# Fitting a nanobody to a bacterial PTS EIIB domain

This site poses a problem of mixed chemistry. Nonpolar side chains from a helix and a nearby loop lie among polar and acidic ones, so a binder has to cover the greasy surface without stranding charged groups away from water or a partner. The target is a bacterial PTS EIIB type-2 domain-containing protein, and the binder is a nanobody (VHH).

Target sequence: MKILAVCGSGLGSSFMLEMNVQQILGELGVSGIEVEHSDLSSATPDSADLFIAAKDIAEGMGHLGEVIVIESIIDMDGLRAKLKEVLAQKGLL

Starting nanobody: DVQLQESGGGSVQAGGSLTLSCTASGLTSSGVFFGWYRQAPGKERELIATILDDGTTLYKDSVQGRFIITRDNTGDNTKSTVTLQMNRLKPEDTAVYYCNTKDRTTRKPTWGQGTRVTVSS

In silico complex, binder last:
């Protein structure tokens, strides 16, 4: 399974989101998930199985498939809750 | 090896200010991100402020407008100083404050040992 963290034009912010996802996966004890980062213009439906973006970026991701929408890339609690829900639904927890 | 040293913690009355410093050494990359976390008694460690390698700052809502993260980028790629200016402190800001780096090249985080901040009402 591959997760893609997506931000607007700043690769620094998408890398930060990727690292936050990696940190939470470590906290949850989940392994075997590939996590990468991208800007929105480079993302395609084939880029990943699951996408994560802040609300304003996610509005432009309607054709990419399954998108986890978060309020802010610094909101670790919100990201953790949504990742737990989605991974449990997929049987990956 | 990256080493982090936090300093500037202490006791202050509500409404006061403190400035925390984080001195990083042994940096081998220009792609280093810094974050400040805090852990209050009986609570989990939370990320409250971060500064990206391009200078962009992000804050948790609970500290937005009161805390300012800055980074000294003066010329030496092996060392950096990151500062957290904390204003209008409240008793709920009482916590151990931790500096953290994330390196774009190694993708490995490094943590400091923490500095204690106590805010009295």
């Amino acid at each position: 399974m591959k997760i893609l963290a997506v931000c607007g034009s700043g690769l620094g912010s998408s890398f930060m989101l990727e690292m936050n996802v990696q940190q939470i996966l470590g906290e949850l004890g989940v392994s075997g998930i590939e996590v990468e980062h991208s800007d929105l213009s480079s993302a395609t439906p084939d880029s990943a199985d699951l996408f994560i973006a802040a609300k304003d970026i996610a509005e432009g991701m309607g054709h990419l498939g399954e998108v986890i929408v978060i309020e802010s890339i610094i909101d670790m609690d919100g990201l953790r809750a949504k990742l737990k829900e989605v991974l449990a639904q997929k049987g990956l927890l | 090896d990256v080493q982090l040293q936090e300093s500037g913690g202490g006791s202050v009355q509500a409404g006061g200010s403190l400035t925390l410093s984080c001195t990083a050494s042994g940096l081998t990359s220009s792609g280093v991100f810094f974050g400040w976390y805090r852990q209050a008694p009986g609570k989990e460690r939370e990320l409250i402020a971060t500064i990206l390698d391009d200078g962009t700052t992000l804050y948790k809502d609970s500290v937005q407008g009161r805390f300012i993260i800055t980074r000294d980028n003066t010329g030496d790629n092996t060392k950096s100083t990151v500062t957290l200016q904390m204003n209008r402190l409240k008793p709920e800001d009482t916590a151990v404050y931790y500096c953290n780096t994330k390196d774009r090249t190694t993708r490995k985080p490094t943590w400091g040992q923490g500095t204690r901040v106590t805010v009295s009402s």

All structures and binding outcomes described here come from computation, with none measured. Residues are numbered sequentially along each chain, without an antibody numbering scheme.

In the starting model, the binder's F33, T50 and L52 gather around target M16, while its L47 and L58 cover target I73, I74 and M76. CDR3 lies against target F15 and M19. Binder K60 and R107 form salt bridges with target D77 and E18, respectively, and binder Y37 hydrogen-bonds to target Q23. Each candidate is compared with the parent sequence, meaning the best design up to that point.

## L58W

L58W, in CDR2, comes out behind in the prediction. The leucine rests against target I73, whereas the tryptophan candidate cannot be placed reliably on the target. The large, rigid indole may not fit beside this loop.

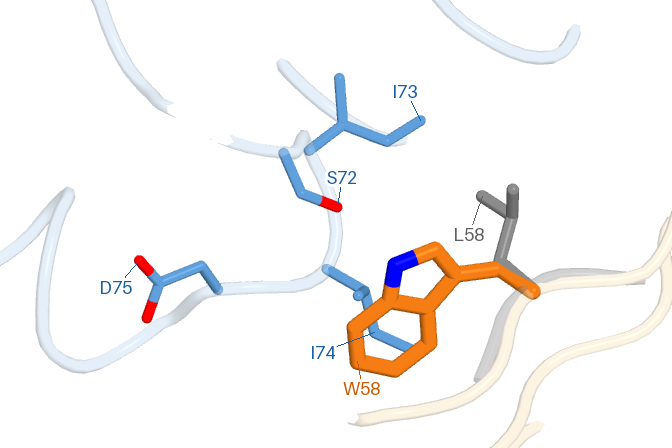
L58W overlaid on the parent's pose near target S72, I73, I74 and D75, with the old side chain gray, the new one orange and target residues blue. In every panel, a dashed line is a polar contact in that particular model; the text follows the consensus of the predictions, so the two can differ.

## D103S

The CDR3 substitution D103S leaves predicted affinity about the same. Aspartate and serine both only graze target F15, so the negative charge seems to contribute little. The parent sequence stays as it is.

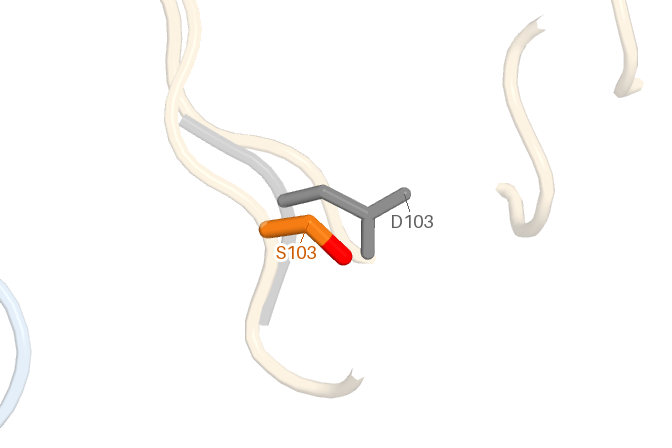
D103S, with no target residue close enough to be drawn.

## D103K

With D103K, predicted affinity decreases. The aspartate's marginal contact with target F15 cannot explain why the binding arrangement becomes uncertain. Since serine is tolerated, the trouble may be lysine's length or its added positive charge in an already basic loop.

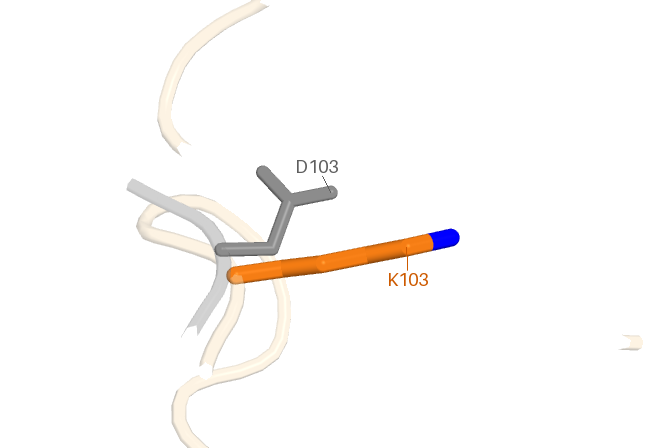
D103K, shown without target residues because none lies near enough.

## R107W

R107W is predicted to destabilize the complex. This CDR3 arginine lies against target F15 and forms a salt bridge with target E18. Tryptophan offers nonpolar surface but cannot pair with the acid, and its model settles on no clear orientation.

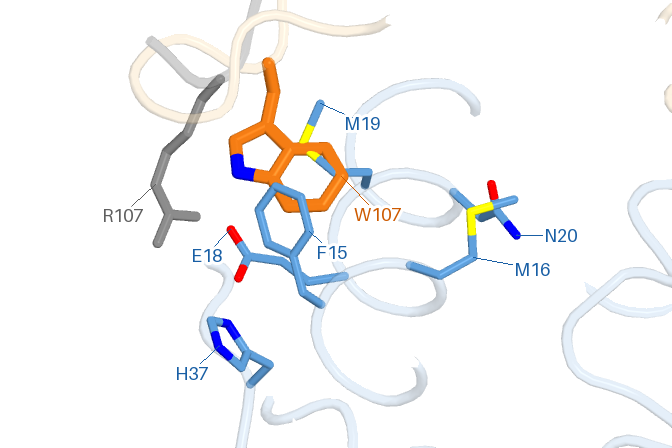
R107W superimposed on the parent's pose, near target F15, E18, M19 and H37.

## R104S

The calculation disfavors R104S, also in CDR3. Arginine leans on the ring of target F15, while the serine candidate lacks a dependable binding geometry. Serine is probably too short to cover that ring.

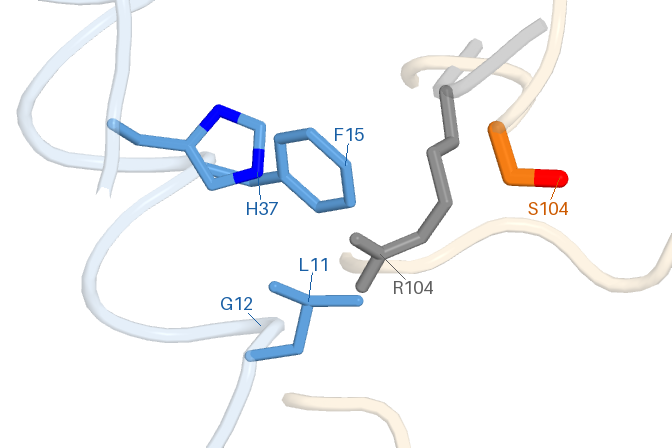
R104S beside target L11, G12, F15 and H37.

## R107V

R107V ranks behind the parent sequence in the prediction, and its placement is doubtful. Valine has neither the reach that arginine uses along target F15 nor a charge for target E18. Nonpolar character alone appears insufficient here.

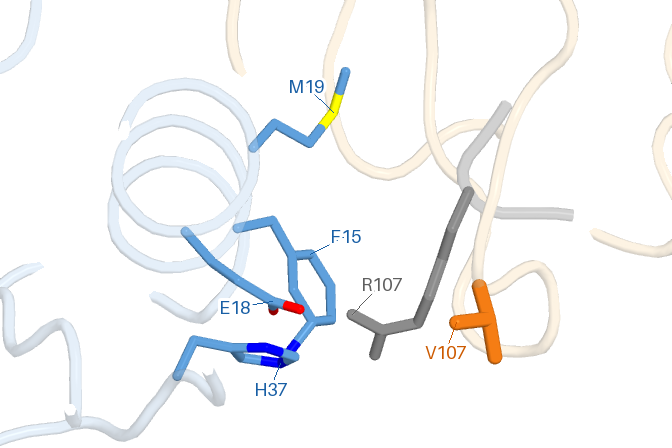
R107V with target F15, E18, M19 and H37.

## D53R

Predicted affinity falls with D53R in CDR2. The aspartate only brushes target G12, yet the arginine candidate yields no trustworthy complex. The contacts do not account for this result.

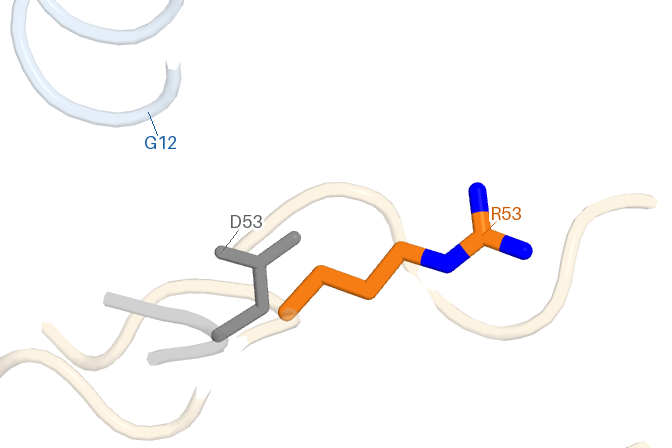
D53R near target G12.

## L52S

L52S is disfavored by the calculation. This CDR2 leucine sits against target S13 and M16, and without it the model finds no convincing fit. A small hydroxyl side chain likely leaves part of the methionine's nonpolar surface uncovered.

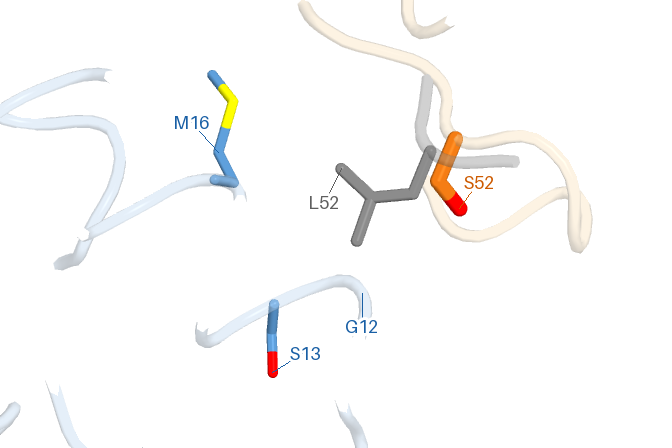
L52S laid over the parent's pose, with target G12, S13 and M16.

## R107H

For R107H, the prediction is a less stable complex, and the binding mode is unresolved. Histidine is shorter than arginine and mostly uncharged at neutral pH. Together with tryptophan and valine, it suggests that the position needs both length for target F15 and positive charge for target E18.

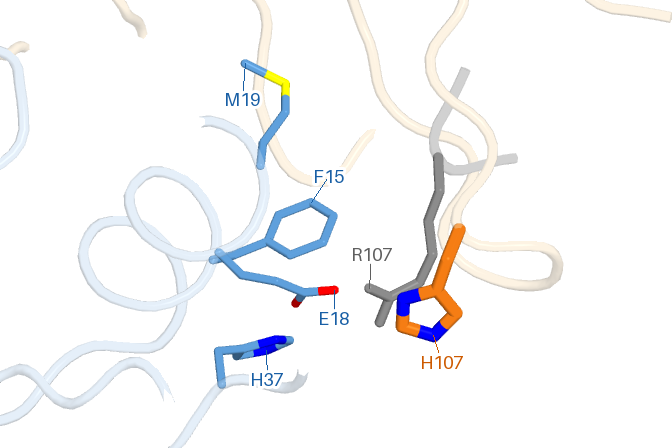
R107H alongside target F15, E18, M19 and H37.

## R104W

R104W comes out behind in the prediction. An indole could in principle take over arginine's contact with target F15, but no reliable arrangement emerges. Given the serine result, side-chain shape may matter more than sheer size.

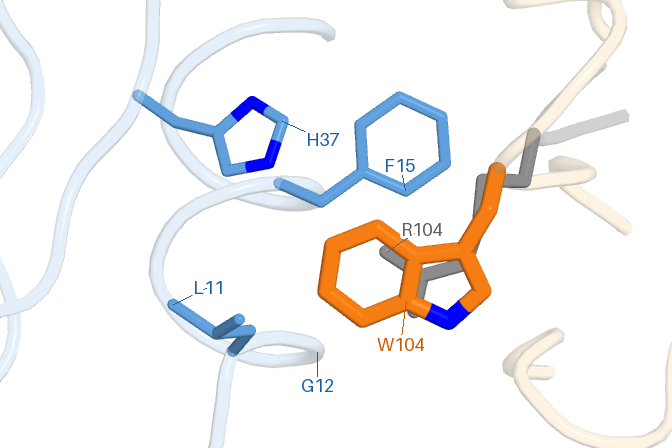
R104W near target L11, G12, F15 and H37.

## L58I

Predicted affinity decreases with L58I. Leucine's contact with target I73 gives way to an uncertain placement, although isoleucine has the same size and similar hydrophobicity. With tryptophan also disfavored, the position appears sensitive to shape, including branching close to the backbone.

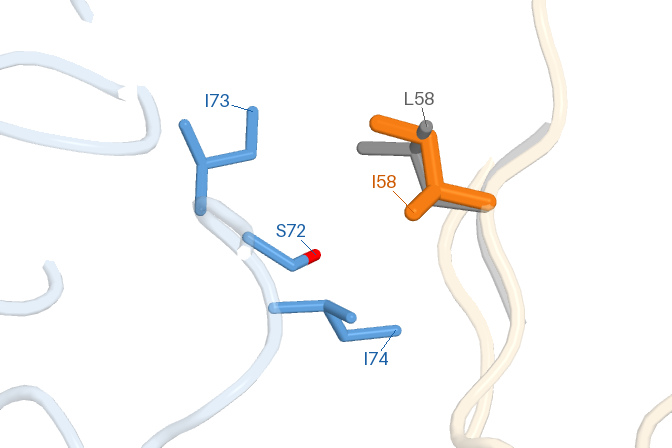
L58I next to target S72, I73 and I74.

## F33Y

F33Y, in CDR1, is predicted to stabilize the complex and becomes the parent sequence. Phenylalanine contacts target G12, F15 and M16, while tyrosine keeps F15 and M16 but loses G12. The aromatic ring still suits these nonpolar neighbors. No hydrogen bond to the target is seen for the added hydroxyl, so the contacts leave the gain unexplained.

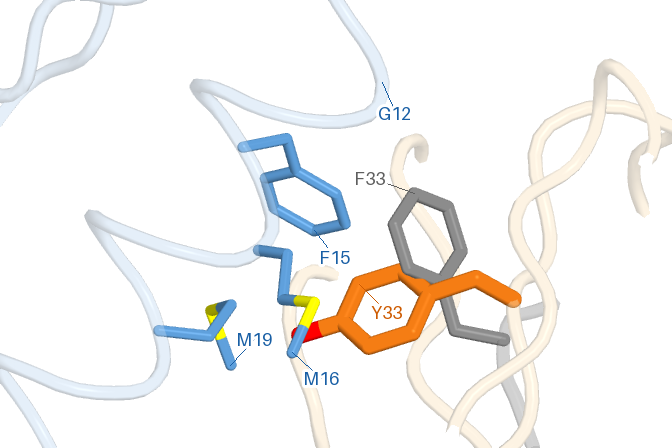
F33Y among target G12, F15, M16 and M19.

## R104Y

R104Y comes out about level in the prediction and is not carried forward. In the parent sequence, which now has Y33, arginine touches target L11 and F15 and hydrogen-bonds to the L11 backbone. Tyrosine retains only F15, suggesting that the charge and hydrogen bond are dispensable if that ring is suitably covered. Serine and tryptophan were tried before F33Y, so the comparison with them is imperfect.

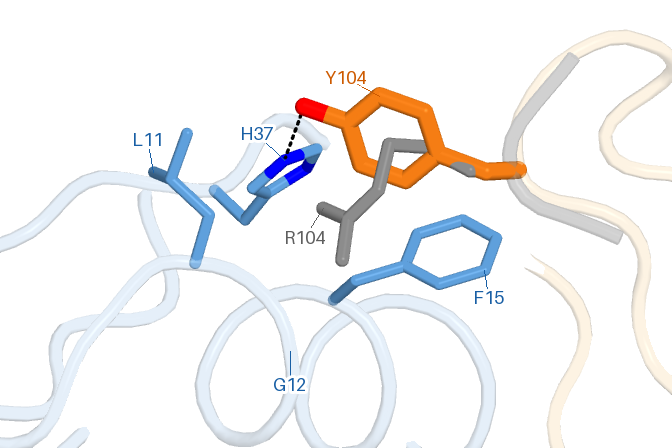
R104Y with target L11, G12, F15 and H37.

## D53S

D53S is predicted to destabilize the complex greatly. Aspartate still makes only glancing contact with target G12, but serine leaves the nanobody without a well-defined position. Because both a larger and a smaller replacement fare poorly, aspartate may help shape CDR2, though the contacts do not show this.

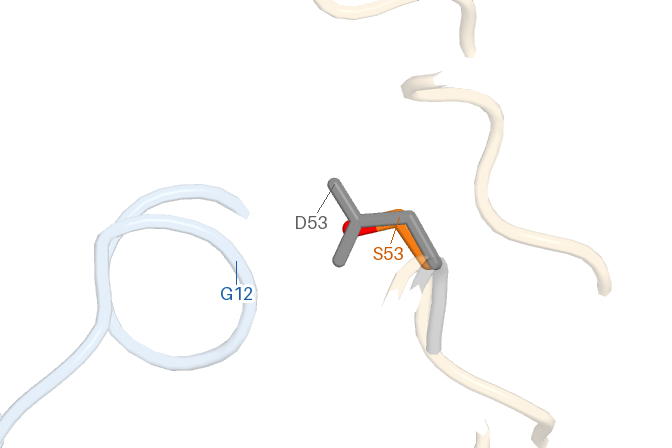
D53S overlaid on the parent's pose near target G12.

## K102A

With K102A in CDR3, predicted affinity increases sharply, and this candidate becomes the parent sequence. Lysine lies against target M19, whereas the smaller alanine touches both M19 and F15.

The surrounding interface also shifts. Binder V32 gains target G12, binder Y33 gains M19, and binder L47 picks up M16 as L52 and L58 release it. A plausible reading is that removing a long, charged side chain from a nonpolar patch lets the helix sit more snugly against the nanobody.

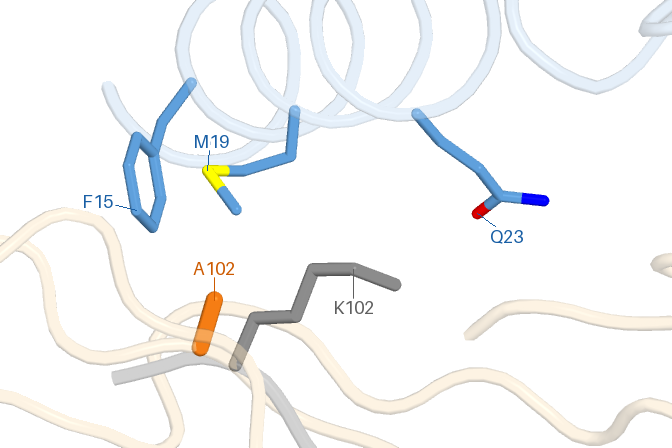
K102A beside target F15, M19 and Q23.

## V32L

The calculation favors V32L in CDR1, which joins F33Y and K102A in the parent sequence. Valine contacts target L11 and G12, while leucine contacts L11 and F15. Its extra reach seems to trade a glycine, which offers little surface, for a broad aromatic ring.

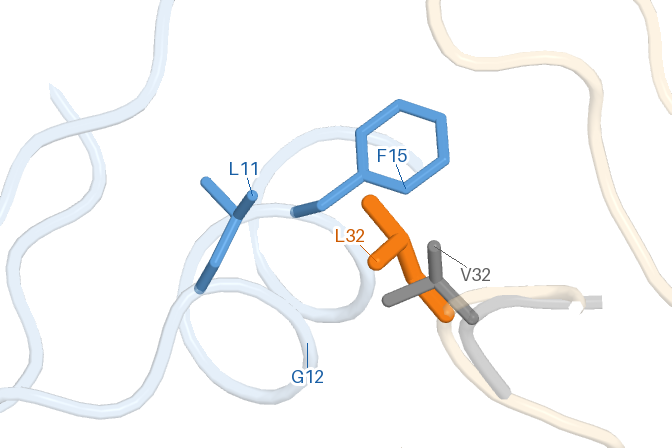
V32L against target L11, G12 and F15.

## L32K

L32K comes out behind in the prediction, so leucine stays. Lysine keeps target F15 but loses L11, and binder R107 also loses its contact with F15. Length alone is apparently not enough: a branched, nonpolar tip seems to suit this patch better than a charged one.

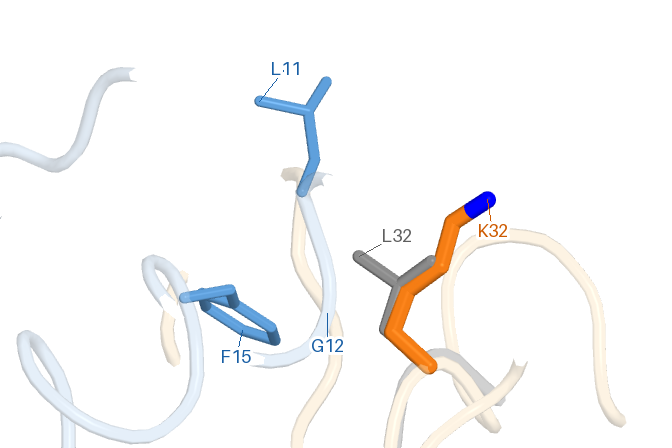
L32K near target L11, G12 and F15.

## D53T

Predicted affinity drops steeply with D53T, and the substitution is not kept. Aspartate skims target L11 and G12, while threonine makes no consistent contact.

Elsewhere, binder L52 loses target I73, A102 loses M19, and R104 loses F15. New framework contacts appear, with binder Y37 hydrogen-bonding to target N20 and binder E44 touching target E27 and R80. This looks like a shift of the whole nanobody, consistent with an indirect, structural role for D53.

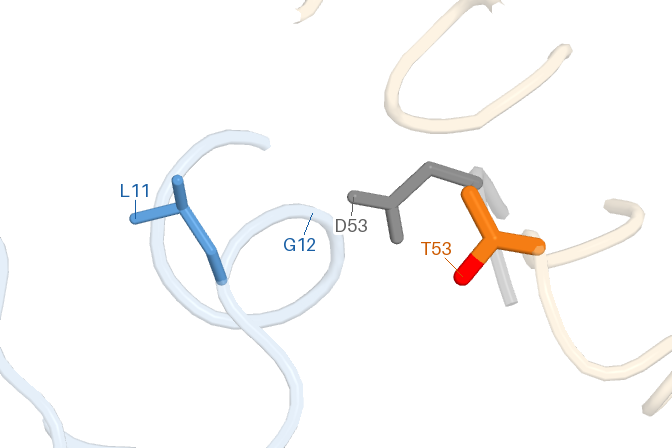
D53T near target L11 and G12.

## The resulting design

The best design carries V32L, F33Y and K102A. It comes out far ahead of the starting nanobody in the prediction, and its interface is modelled with confidence.

Final sequence: DVQLQESGGGSVQAGGSLTLSCTASGLTSSGLYFGWYRQAPGKERELIATILDDGTTLYKDSVQGRFIITRDNTGDNTKSTVTLQMNRLKPEDTAVYYCNTADRTTRKPTWGQGTRVTVSS

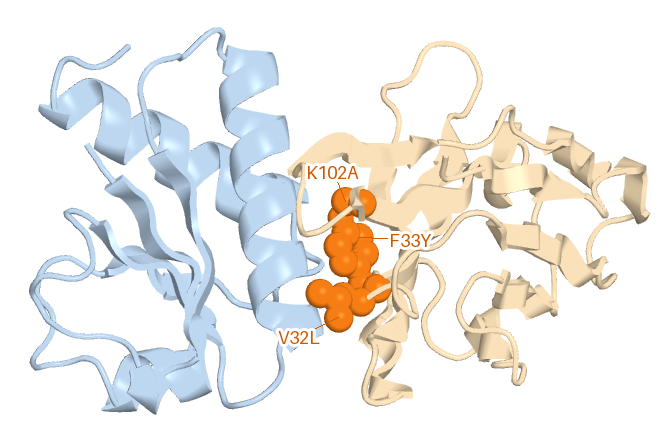
The whole final complex, with the target pale blue, the binder pale orange and the side chains that differ from the start as orange spheres.

## What the predictions favor at this site

The predictions favor close nonpolar coverage of target L11, F15, M16 and M19. Target F15 is the hub, contacted by binder L32, Y33, A102, R104 and R107. The preferred side chains are leucine at binder position 32, tyrosine at 33 and a small, uncharged alanine at 102, where the substitution gives the largest predicted gain.

Binder L47, T50, L52 and L58 form a second patch over target S13, M16, I73, I74 and M76. Leucine is favored over the alternatives tried at 52 and 58, while 47 and 50 remain untested.

Positive charge is favored at binder position 107, where arginine pairs with target E18 and, in the final model, E36. Position 104 accepts arginine or tyrosine, and the retained arginine also hydrogen-bonds to target H37.

The calculations argue against lysine at binder positions 32, 102 and 103, against tryptophan at 58, 104 and 107, and against shrinking 52 or 104 to serine. They also favor keeping D53: it hardly meets the target, yet every replacement tried lowers predicted affinity.